The target was a cupin type-1 domain-containing protein.

Target sequence: MTENTADSTSGIAPDDAPLARPTVSVVGPGQGETIVLGTTRMRVLEDGSNTGHRLGVTESVLAPHTPGPPQHRHAQHDEGFYVLSGTVRFTVGDTDHDVSAGTFVLVPTGAPHTFANTTDEPAVMLSTFTPDLYVQYFRDLRDTIADGRAMTPRGTLDTMRRYATEPAADR

Starting minibinder sequence: LKLTDKQVKELLRKQALEMGGMIGPENEDDAEVKVLSVKRDGKKFVRVKAEVTFKEDGEPIIDVLLQFVVPYED

The two are predicted to dock like this:
């Protein structure tokens, strides 16, 4: 087999692989992948690829009067939220928390939650996912909506299930 | 505040344009909504609990309980 010559010495570890020399990632303003879902703009700061998928981080801009998803819970990751500007309403079961800039919310695995911007001003929040499972969910959701498939009940539930996520409301 | 099942179904349809919607143009006729509660949330929002039954060929196949907060004006 003649394919083994030069390639054996160039057997390449990707530049961003976690080998003996980890890479520090810097994402400045205006950089990073942008995902748009309705009236929310999401900037991916870390999709987990630089940490062996231990951490995902996004920054979201919620336009005024932006509703969130139906209340839901996750079985396989914790979420952190830090409000950078404005106010975000977090709802946990039937309890509302109006969260202003400088406030951190931890949503551990299994906790029901949702959020919205119920105010007349934009809100900005940082979100963390440990592990990073959920960053890829947002990409899949964007792609499914673009294809028109996210609008079926089975398609939506299948997407949520792939990311250990389910609707969470009490009667 | 009271909203009909049809009004709540429309609110869910509008929410589908955000993260994780369940009702949209492709399944609207196959979804049955039963409102459990509606509460005002400030001047411009409502908080809704509803049971939604999705049908396939006229038969119920999925029941979900949803809670959501969406814009609403009288």
């Amino acid at each position: 087999m003649t394919e083994n010559t030069a390639d054996s010495t160039s057997g390449i570890a990707p530049d961003d692989a976690p080998l003996a020399r980890p890479t520090v990632s810097v994402v400045g303003p205006g950089q990073g992948e942008t995902i748009v879902l309705g009236t929310t703009r999401m900037r991916v700061l870390e999709d987990g690829s630089n940490t062996g998928h231990r951490l995902g981080v996004t920054e979201s801009v919620l336009a005024p009067h932006t509703p969130g998803p139906p209340q839901h819970r996750h079985a396989q990751h914790d979420e952190g939220f830090y409000v950078l500007s404005g106010t975000v309403r977090f709802t946990v079961g039937d309890t509302d928390h109006d969260v202003s800039a400088g406030t951190f919310v931890l949503v551990p695995t299994g906790a029901p939650h949702t959020f919205a911007n119920t105010t007349d001003e934009p809100a900005v929040m940082l979100s963390t996912f440990t592990p990073d499972l959920y960053v890829q969910y947002f990409r899949d959701l964007r792609d499914t909506i673009a294809d028109g498939r996210a609008m079926t009940p089975r398609g939506t539930l299948d997407t949520m299930r792939r990311y250990a996520t389910e609707p969470a409301a009490d009667r | 505040l009271k909203l009909t099942d049809k009004q709540v179904k429309e609110l869910l349809r509008k929410q589908a344009l955000e993260m994780g919607g369940m009702i949209g143009p492709e399944n609207e006729d196959d979804a049955e909504v039963k409102v459990l509660s509606v509460k005002r949330d400030g001047k411009k929002f409502v908080r809704v609990k509803a049971e939604v039954t999705f049908k396939e060929d006229g038969e119920p196949i999925i029941d979900v309980l949803l809670q959501f907060v969406v814009p609403y004006e009288d």

All structures and outcomes below are computed predictions, plausible but unverified by experiment.

## Round 1: Ile62→Glu

Ile62, on the binder's third strand, rested against Leu157 in a target helix. Replacing it with glutamate was predicted to be advantageous, and the variant became the parent sequence for the next round. Glu62 kept the leucine contact and added a salt bridge to target Arg161. Its methylene groups probably preserved the packing while its carboxylate gave the arginine a polar partner, which isoleucine could not do.

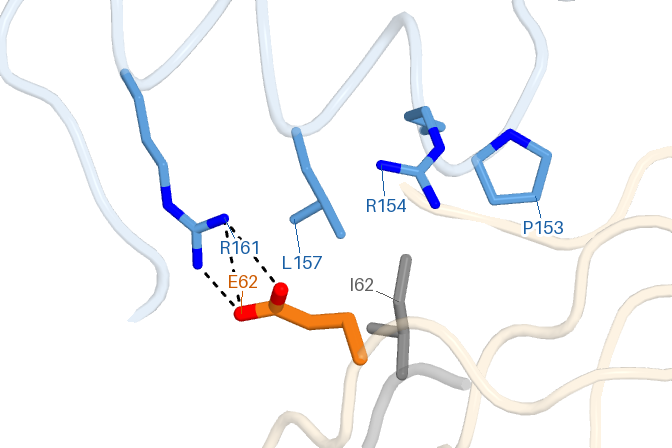
Ile62→Glu, with the old side chain gray, the new one orange, and target Pro153, Arg154, Leu157 and Arg161 blue. Each close-up shows one of several predicted models, with close polar atoms joined by dashes; only those that persist from model to model count as bonds in the text.

## Round 2: Glu62→His

Binder Glu62, which touched target Leu157 and paired with Arg161, was changed to histidine. The substitution was predicted to be tolerated but brought no gain, so glutamate stayed. His62 still lay against the leucine and formed a hydrogen bond to the arginine, suggesting that packing plus a polar interaction was enough here, even without a negative charge.

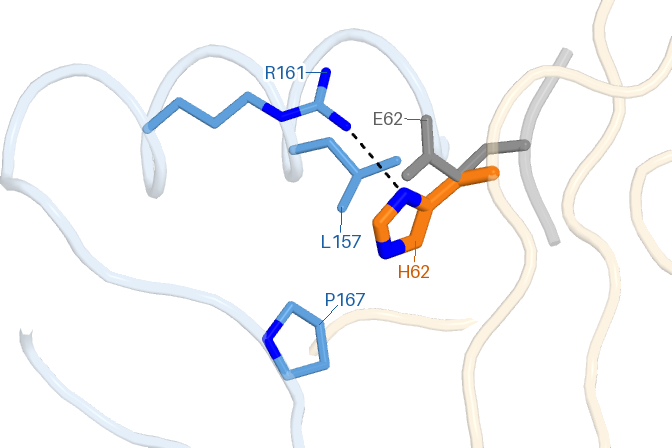
Glu62→His beside target Leu157, Arg161 and Pro167.

## Round 3: Gln15→Asn

Gln15, in the binder's first helix, only grazed target Pro67 and Gly68. Shortening it to asparagine was predicted to be advantageous, and the substitution was kept. Asn15 settled against Pro67, while binder Leu17 gained contacts with target Leu37, Gly38 and Ile145. The shorter amide may have let the helix sit more snugly.

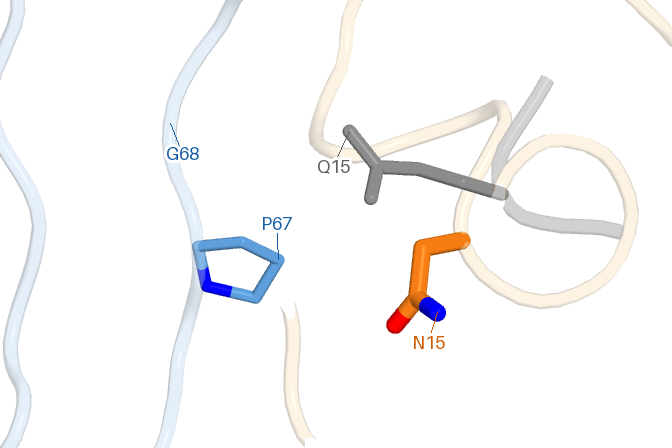
Gln15→Asn next to target Pro67 and Gly68.

## Round 4: Glu26→Ile

Glu26, a binder loop residue touching target Ala150, became isoleucine. This was predicted to be neutral, and the parent sequence was unchanged. Ile26 made no lasting target contact. Nearby, binder Gly20 gained a backbone hydrogen bond to target Tyr137 as binder Gly21 lost one to target Thr156, so gains and losses around the loop may have cancelled.

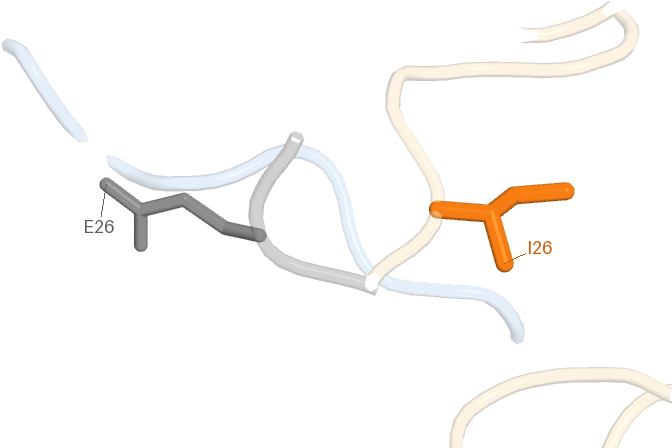
Glu26→Ile, with the old binder laid onto the new pose and no target residue close enough to draw.

## Round 5: Ala16→Ile, Arg47→Thr, Glu56→Asp, Phe68→Ile

On the binder's second strand, Arg47 formed a salt bridge with target Asp96, and Glu56 with target Arg154. Binder Phe68, on the third strand, lay against target Pro70, while Ala16 in the first helix had no steady partner.

Together the substitutions were predicted to be damaging and were dropped. Thr47 lost its hold on the target, Asp56 kept its salt bridge, Ile68 touched target Pro69 and Pro70, and Ile16 remained unengaged. Binder Asn15 also came away from target Pro67. A shifted helix may have contributed, but no single substitution could be blamed.

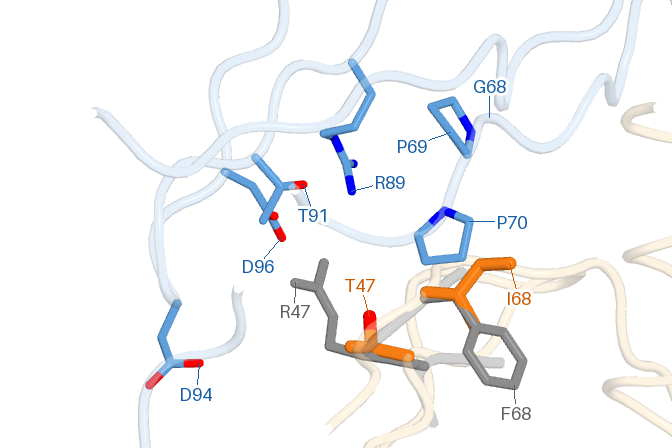
Phe68→Ile and Arg47→Thr, with target residues including Pro69, Pro70, Arg89 and Asp96.

## Round 6: Lys44→Arg

Lys44, in a binder loop, leaned on target His65 and formed a salt bridge with Asp120. Arginine was predicted to be tolerated, with no advantage, and was not adopted. It reproduced both interactions, so either long, positive side chain appeared to serve.

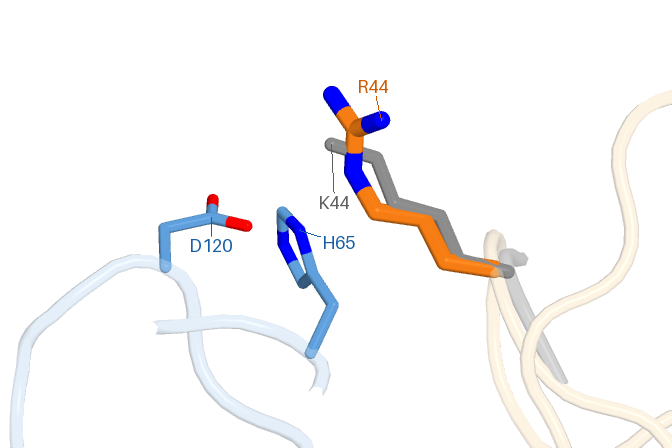
Lys44→Arg with target His65 and Asp120.

## Round 7: Leu17→Gly

Leu17, in the binder's first helix, lay against target Leu37, Gly38 and Ile145. Removing its side chain was predicted to be damaging, and leucine was retained. Gly17 hardly reached that patch, and neighboring binder residues Glu18 and Met19 lost packing against target Thr39 and Pro67, respectively. Lost hydrophobic contact was a likely cause, perhaps compounded by glycine's tendency to destabilize helices.

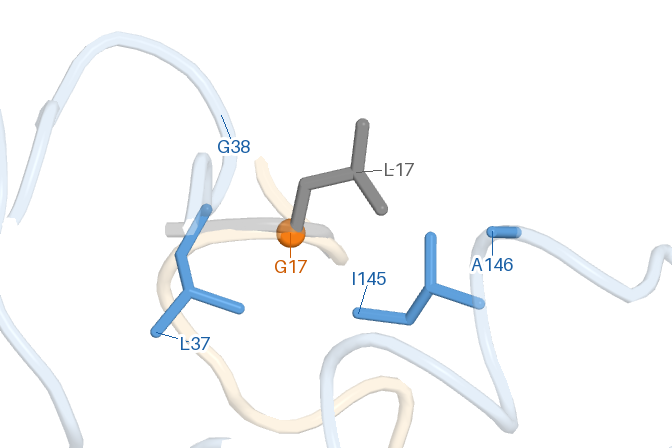
Leu17→Gly facing target Leu37, Gly38, Ile145 and Ala146.

## Round 8: Arg47→Ser

Binder Arg47 paired with target Asp96 but also sat near the positive charge of target Arg89. Serine in its place was predicted to be tolerated, and the parent sequence stood. Ser47 had no stable target contact, while binder Gln67 gained contacts with target Gln71. These, along with relief from charge repulsion, may have offset the lost salt bridge.

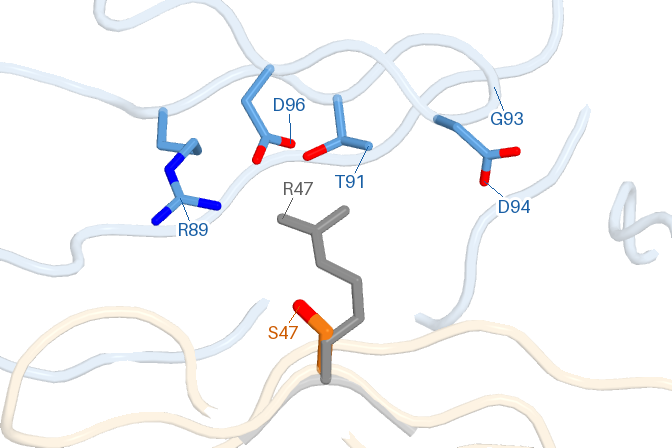
Arg47→Ser near target Arg89, Thr91, Asp94 and Asp96.

## Round 9: Glu26→Ile, Asp41→Ile, Gly42→Ala, Phe54→Tyr

On the binder's first strand, Asp41 paired with target Arg89 but lay near the like-charged Asp96, and Gly42 had no steady contact. Binder Phe54, on the second strand, covered target Pro153 and Leu157, and binder Glu26 touched target Ala150.

The combination was predicted to be advantageous and became the parent sequence. Ile41 hydrogen-bonded to Arg89 through its backbone, Ala42 brushed target Arg89 and Thr118, Tyr54 kept the aromatic packing, and Ile26 had no steady partner. Removing a negative charge near Asp96 may have helped, although that substitution was not isolated. Binder Gly20 again bonded to target Tyr137, but the same bond had appeared with Glu26→Ile alone without a net benefit.

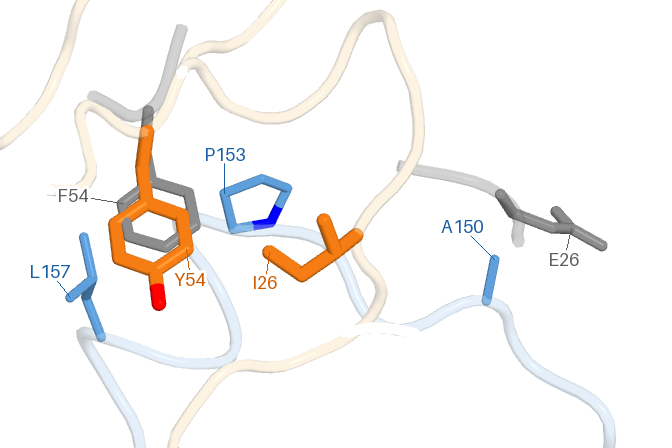
Phe54→Tyr and Glu26→Ile, with target Ala150, Pro153 and Leu157.

## Round 10: Val69→Asp

Val69, on the binder's third strand, made only glancing contact with target Pro67, Thr91 and Ala116. Aspartate was predicted to be neutral and was not carried forward. It placed a negative charge near target Asp96, while binder Arg47 gained a hydrogen bond to target Thr91. Repulsion may have been mild at such a loosely packed position.

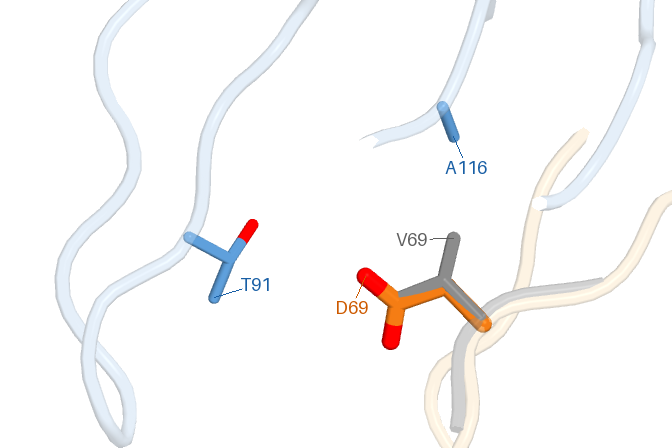
Val69→Asp near target Thr91 and Ala116.

## Round 11: Glu18→Tyr

From the binder's first helix, Glu18 contacted target Gly38, Thr39 and Pro67 and hydrogen-bonded to both the backbone and side chain of Thr39. The change to tyrosine was predicted to be damaging and was discarded. Tyr18 touched the same residues but lost the hydrogen bonds. The carboxylate probably anchored this target loop in a way that ring packing could not replace.

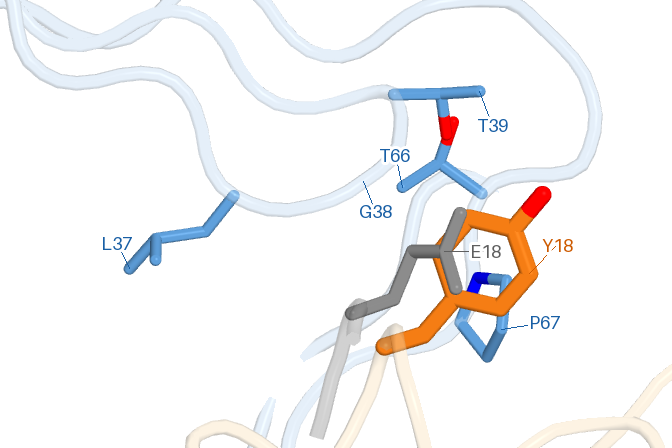
Glu18→Tyr among target Leu37, Gly38, Thr39, Thr66 and Pro67.

## Round 12: Gly20→Tyr, Met22→Phe, Ile61→Val, Leu66→Ile

In the loop after the binder's first helix, Gly20 bonded through its backbone to target Tyr137, and Met22 nestled among target Pro69, Pro70, His72, Met160 and Thr165. On the binder's third strand, Ile61 touched target Pro153 and Arg154, and Leu66 touched target Pro167.

The set was predicted to be tolerated, without displacing the parent sequence. Tyr20 kept its backbone bond and reached target Leu37, Pro69, Phe115 and Phe138. Phe22 kept methionine's contacts, adding target Tyr137 and a backbone bond to Thr156. Val61 and Ile66, however, largely withdrew from the target. The added aromatic packing may have been balanced by losses along the strand.

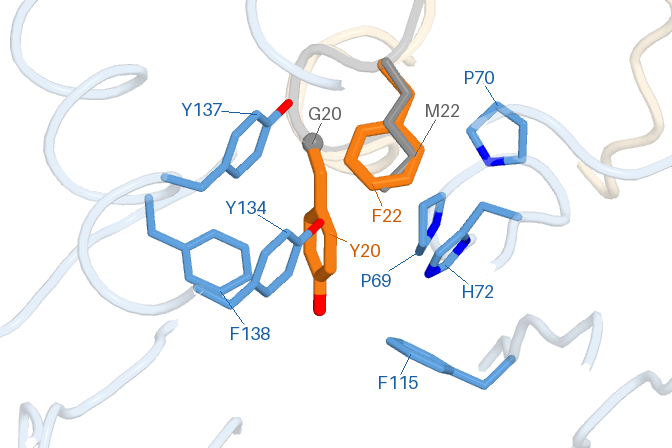
Met22→Phe and Gly20→Tyr, with target residues including Pro69, Pro70, His72, Phe115, Tyr137 and Phe138.

## Round 13: Arg47→Tyr, Lys49→Tyr, Glu51→Met, Phe68→Leu

Along the binder's second strand, Arg47, Lys49 and Glu51 formed salt bridges with target Asp96, Asp94 and Arg171, respectively. Arg47 and Lys49 also hydrogen-bonded to the target backbone, and binder Phe68 rested on target Pro70.

These substitutions were predicted to be severely damaging, and none was kept. The tyrosines only skimmed the target and Met51 lost steady contact, though Leu68 still met Pro70. Stripping the whole row of complementary charges was the likeliest cause, but the individual effects could not be separated.

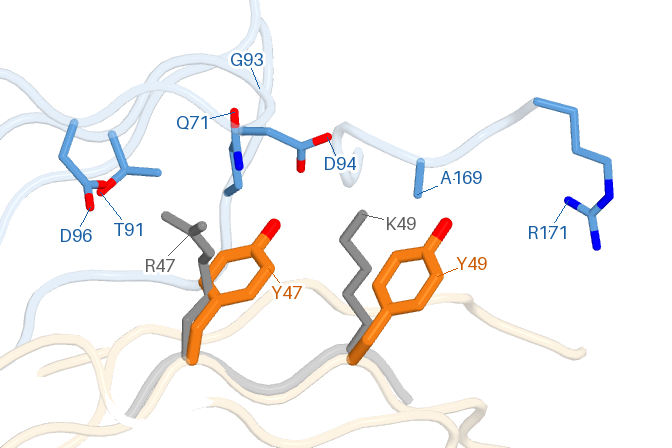
Arg47→Tyr and Lys49→Tyr, with target residues including Gln71, Asp94, Asp96, Ala169 and Arg171.

## Round 14: Tyr54→Thr, Glu62→Asp, Leu65→Tyr, Phe68→Val

Binder Tyr54 covered target Pro153 and Leu157, and binder Glu62 engaged target Leu157 and Arg161. Farther along the binder's third strand, Leu65 lay against target Ala169, Asp170 and Arg171, and Phe68 against target Pro70.

The combined change was predicted to be damaging, so the parent sequence was retained. Thr54 touched target Pro153 and Arg154, and Asp62 kept its salt bridge, but neither reached Leu157. Tyr65 lost Asp170, Val68 stayed on Pro70, and binder Glu51 lost its salt bridge to Arg171. Poorer coverage of Leu157 may have mattered, although binder Val64 moved against it and no substitution was tested alone.

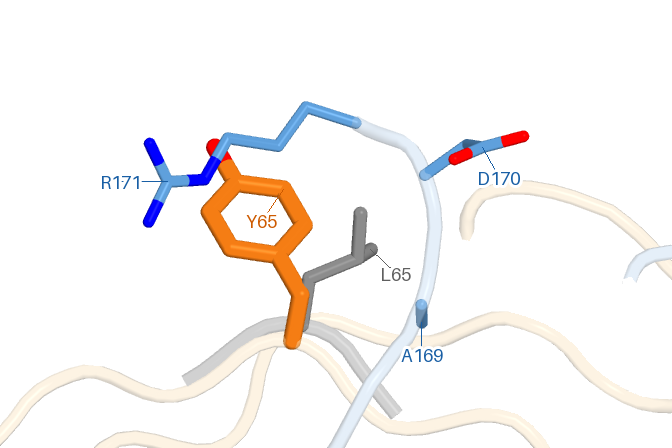
Leu65→Tyr alongside target Ala169, Asp170 and Arg171.

## Round 15: Lys55→Leu

Lys55, on the binder's second strand, scarcely reached target Pro153. Leucine was predicted to make no appreciable difference and was not adopted. Its contact with the proline was just as faint, suggesting that this position contributed little to the interface.

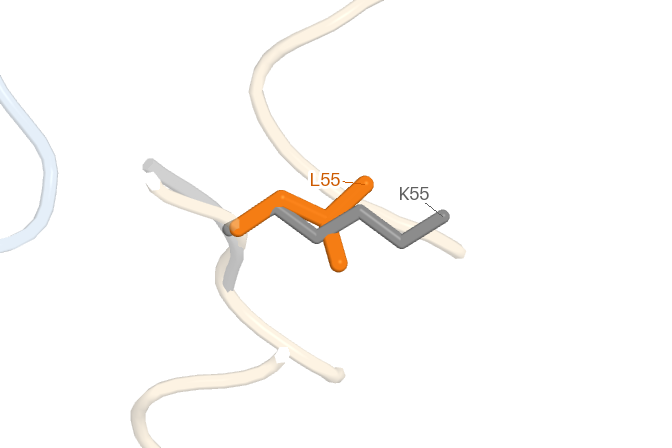
Lys55→Leu, with no target residue near enough to be shown.

## Round 16: Ala42→His

Binder Ala42, on the first strand, lightly brushed target Arg89 and Thr118. Histidine was predicted to be tolerated, and alanine remained in the parent sequence. His42 made firmer contact with Thr118, apparently too small an addition to matter.

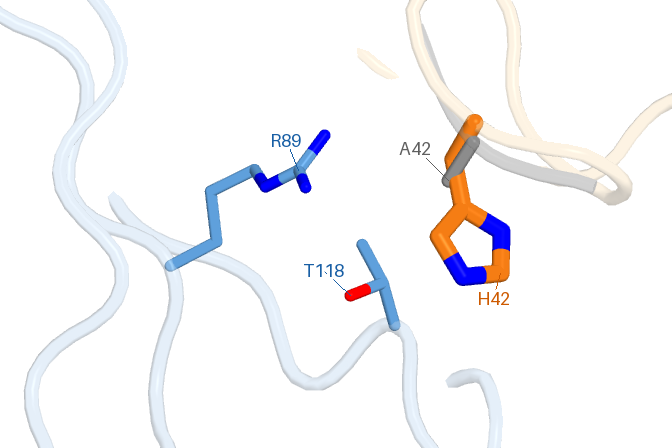
Ala42→His beside target Arg89 and Thr118.

## Round 17: Leu66→Ile

Binder Leu66, which rested on target Pro167, was changed to isoleucine, this time alone. The predicted effect was neutral, and leucine stayed. Ile66 only grazed target Pro167 and Ala169, so close packing at this position seemed dispensable.

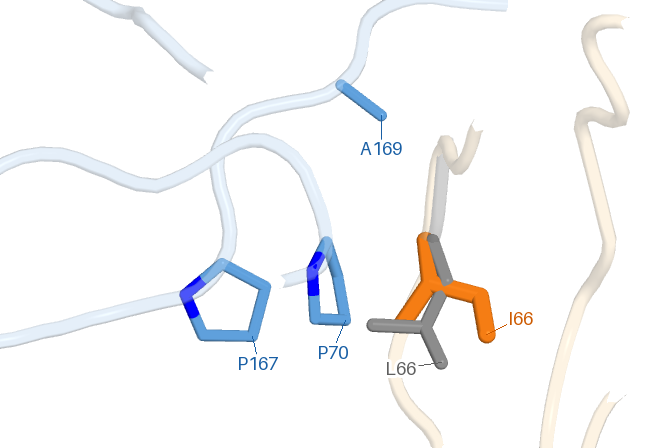
Leu66→Ile near target Pro70, Pro167 and Ala169.

## Round 18: Gln67→Met

Gln67, on the binder's third strand, shared a backbone-to-backbone hydrogen bond with target Gln71. It also lay against target Gln71 and Ala169 and bonded to the backbone of Gly93. Methionine was predicted to be tolerated but was not carried forward. Met67 kept the main-chain pairing and touched target Gln71 and Thr91, losing the Gly93 bond. The pairing needed no side-chain amide, and the new packing may have covered the loss.

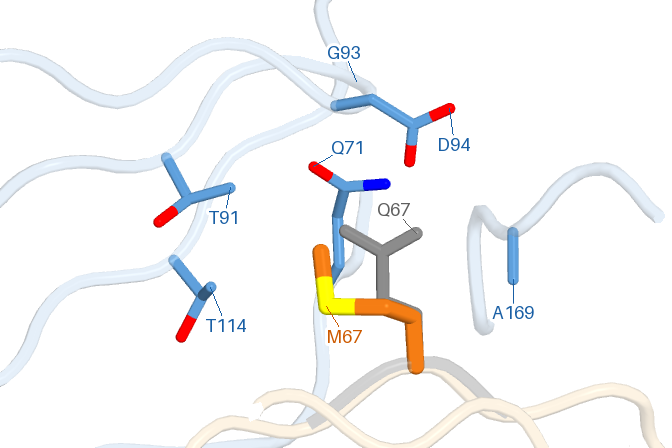
Gln67→Met, with target residues including Gln71, Thr91, Gly93 and Ala169.

## Final sequence

The best design was the parent sequence established in round 9, predicted to be far better than the start. It carried Gln15→Asn, Glu26→Ile, Asp41→Ile, Gly42→Ala, Phe54→Tyr and Ile62→Glu, and its interface was modelled with confidence.

Final minibinder sequence: LKLTDKQVKELLRKNALEMGGMIGPINEDDAEVKVLSVKRIAKKFVRVKAEVTYKEDGEPIEDVLLQFVVPYED

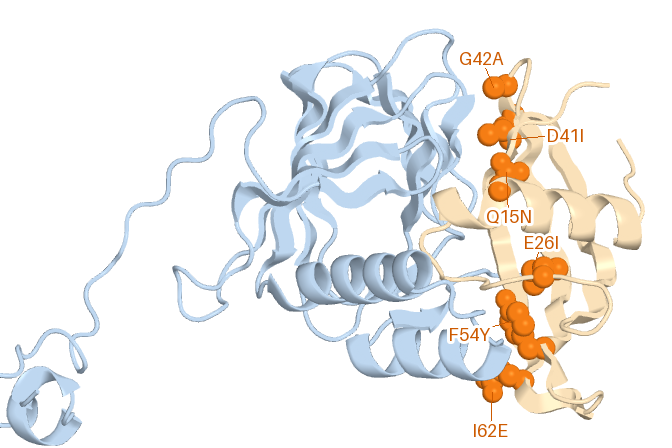
The final complex, with the target pale blue, the binder pale orange, and side chains that differ from the start as orange spheres.

## What the predictions favored

In the binder's first helix, the predictions favored a compact asparagine at 15 against target Pro67, leucine over glycine at 17 near target Gly38, and a hydrogen-bonding glutamate at 18 for target Thr39. In the following loop, Met22 supplied hydrophobic contact around target Pro69, Pro70 and Met160. Aromatic residues fitted at binder positions 20 and 22 within a larger set of substitutions, without a net gain.

Against the target helix bearing Leu157 and Arg161, binder position 62 did best with a side chain offering both packing and a polar interaction, either glutamate or histidine. Binder Tyr54 added an aromatic ring against that helix, and binder Glu56 paired with target Arg154.

The best design also kept complementary charges at binder Arg47, Lys49 and Glu51, facing target Asp96, Asp94 and Arg171, although Arg47 alone was replaceable in an earlier parent sequence. Binder position 67 paired its backbone with target Gln71 as either glutamine or methionine. Phenylalanine remained the safer choice at 68, over target Pro70: every variant with a smaller residue there fared worse, though always with other substitutions present.

The predictions argued against glycine at 17, trading the hydrogen bonds at 18 for aromatic bulk and, less certainly, shortening 54 and 62 together. The heaviest predicted penalty came with the set that removed the charges at 47, 49 and 51 at once.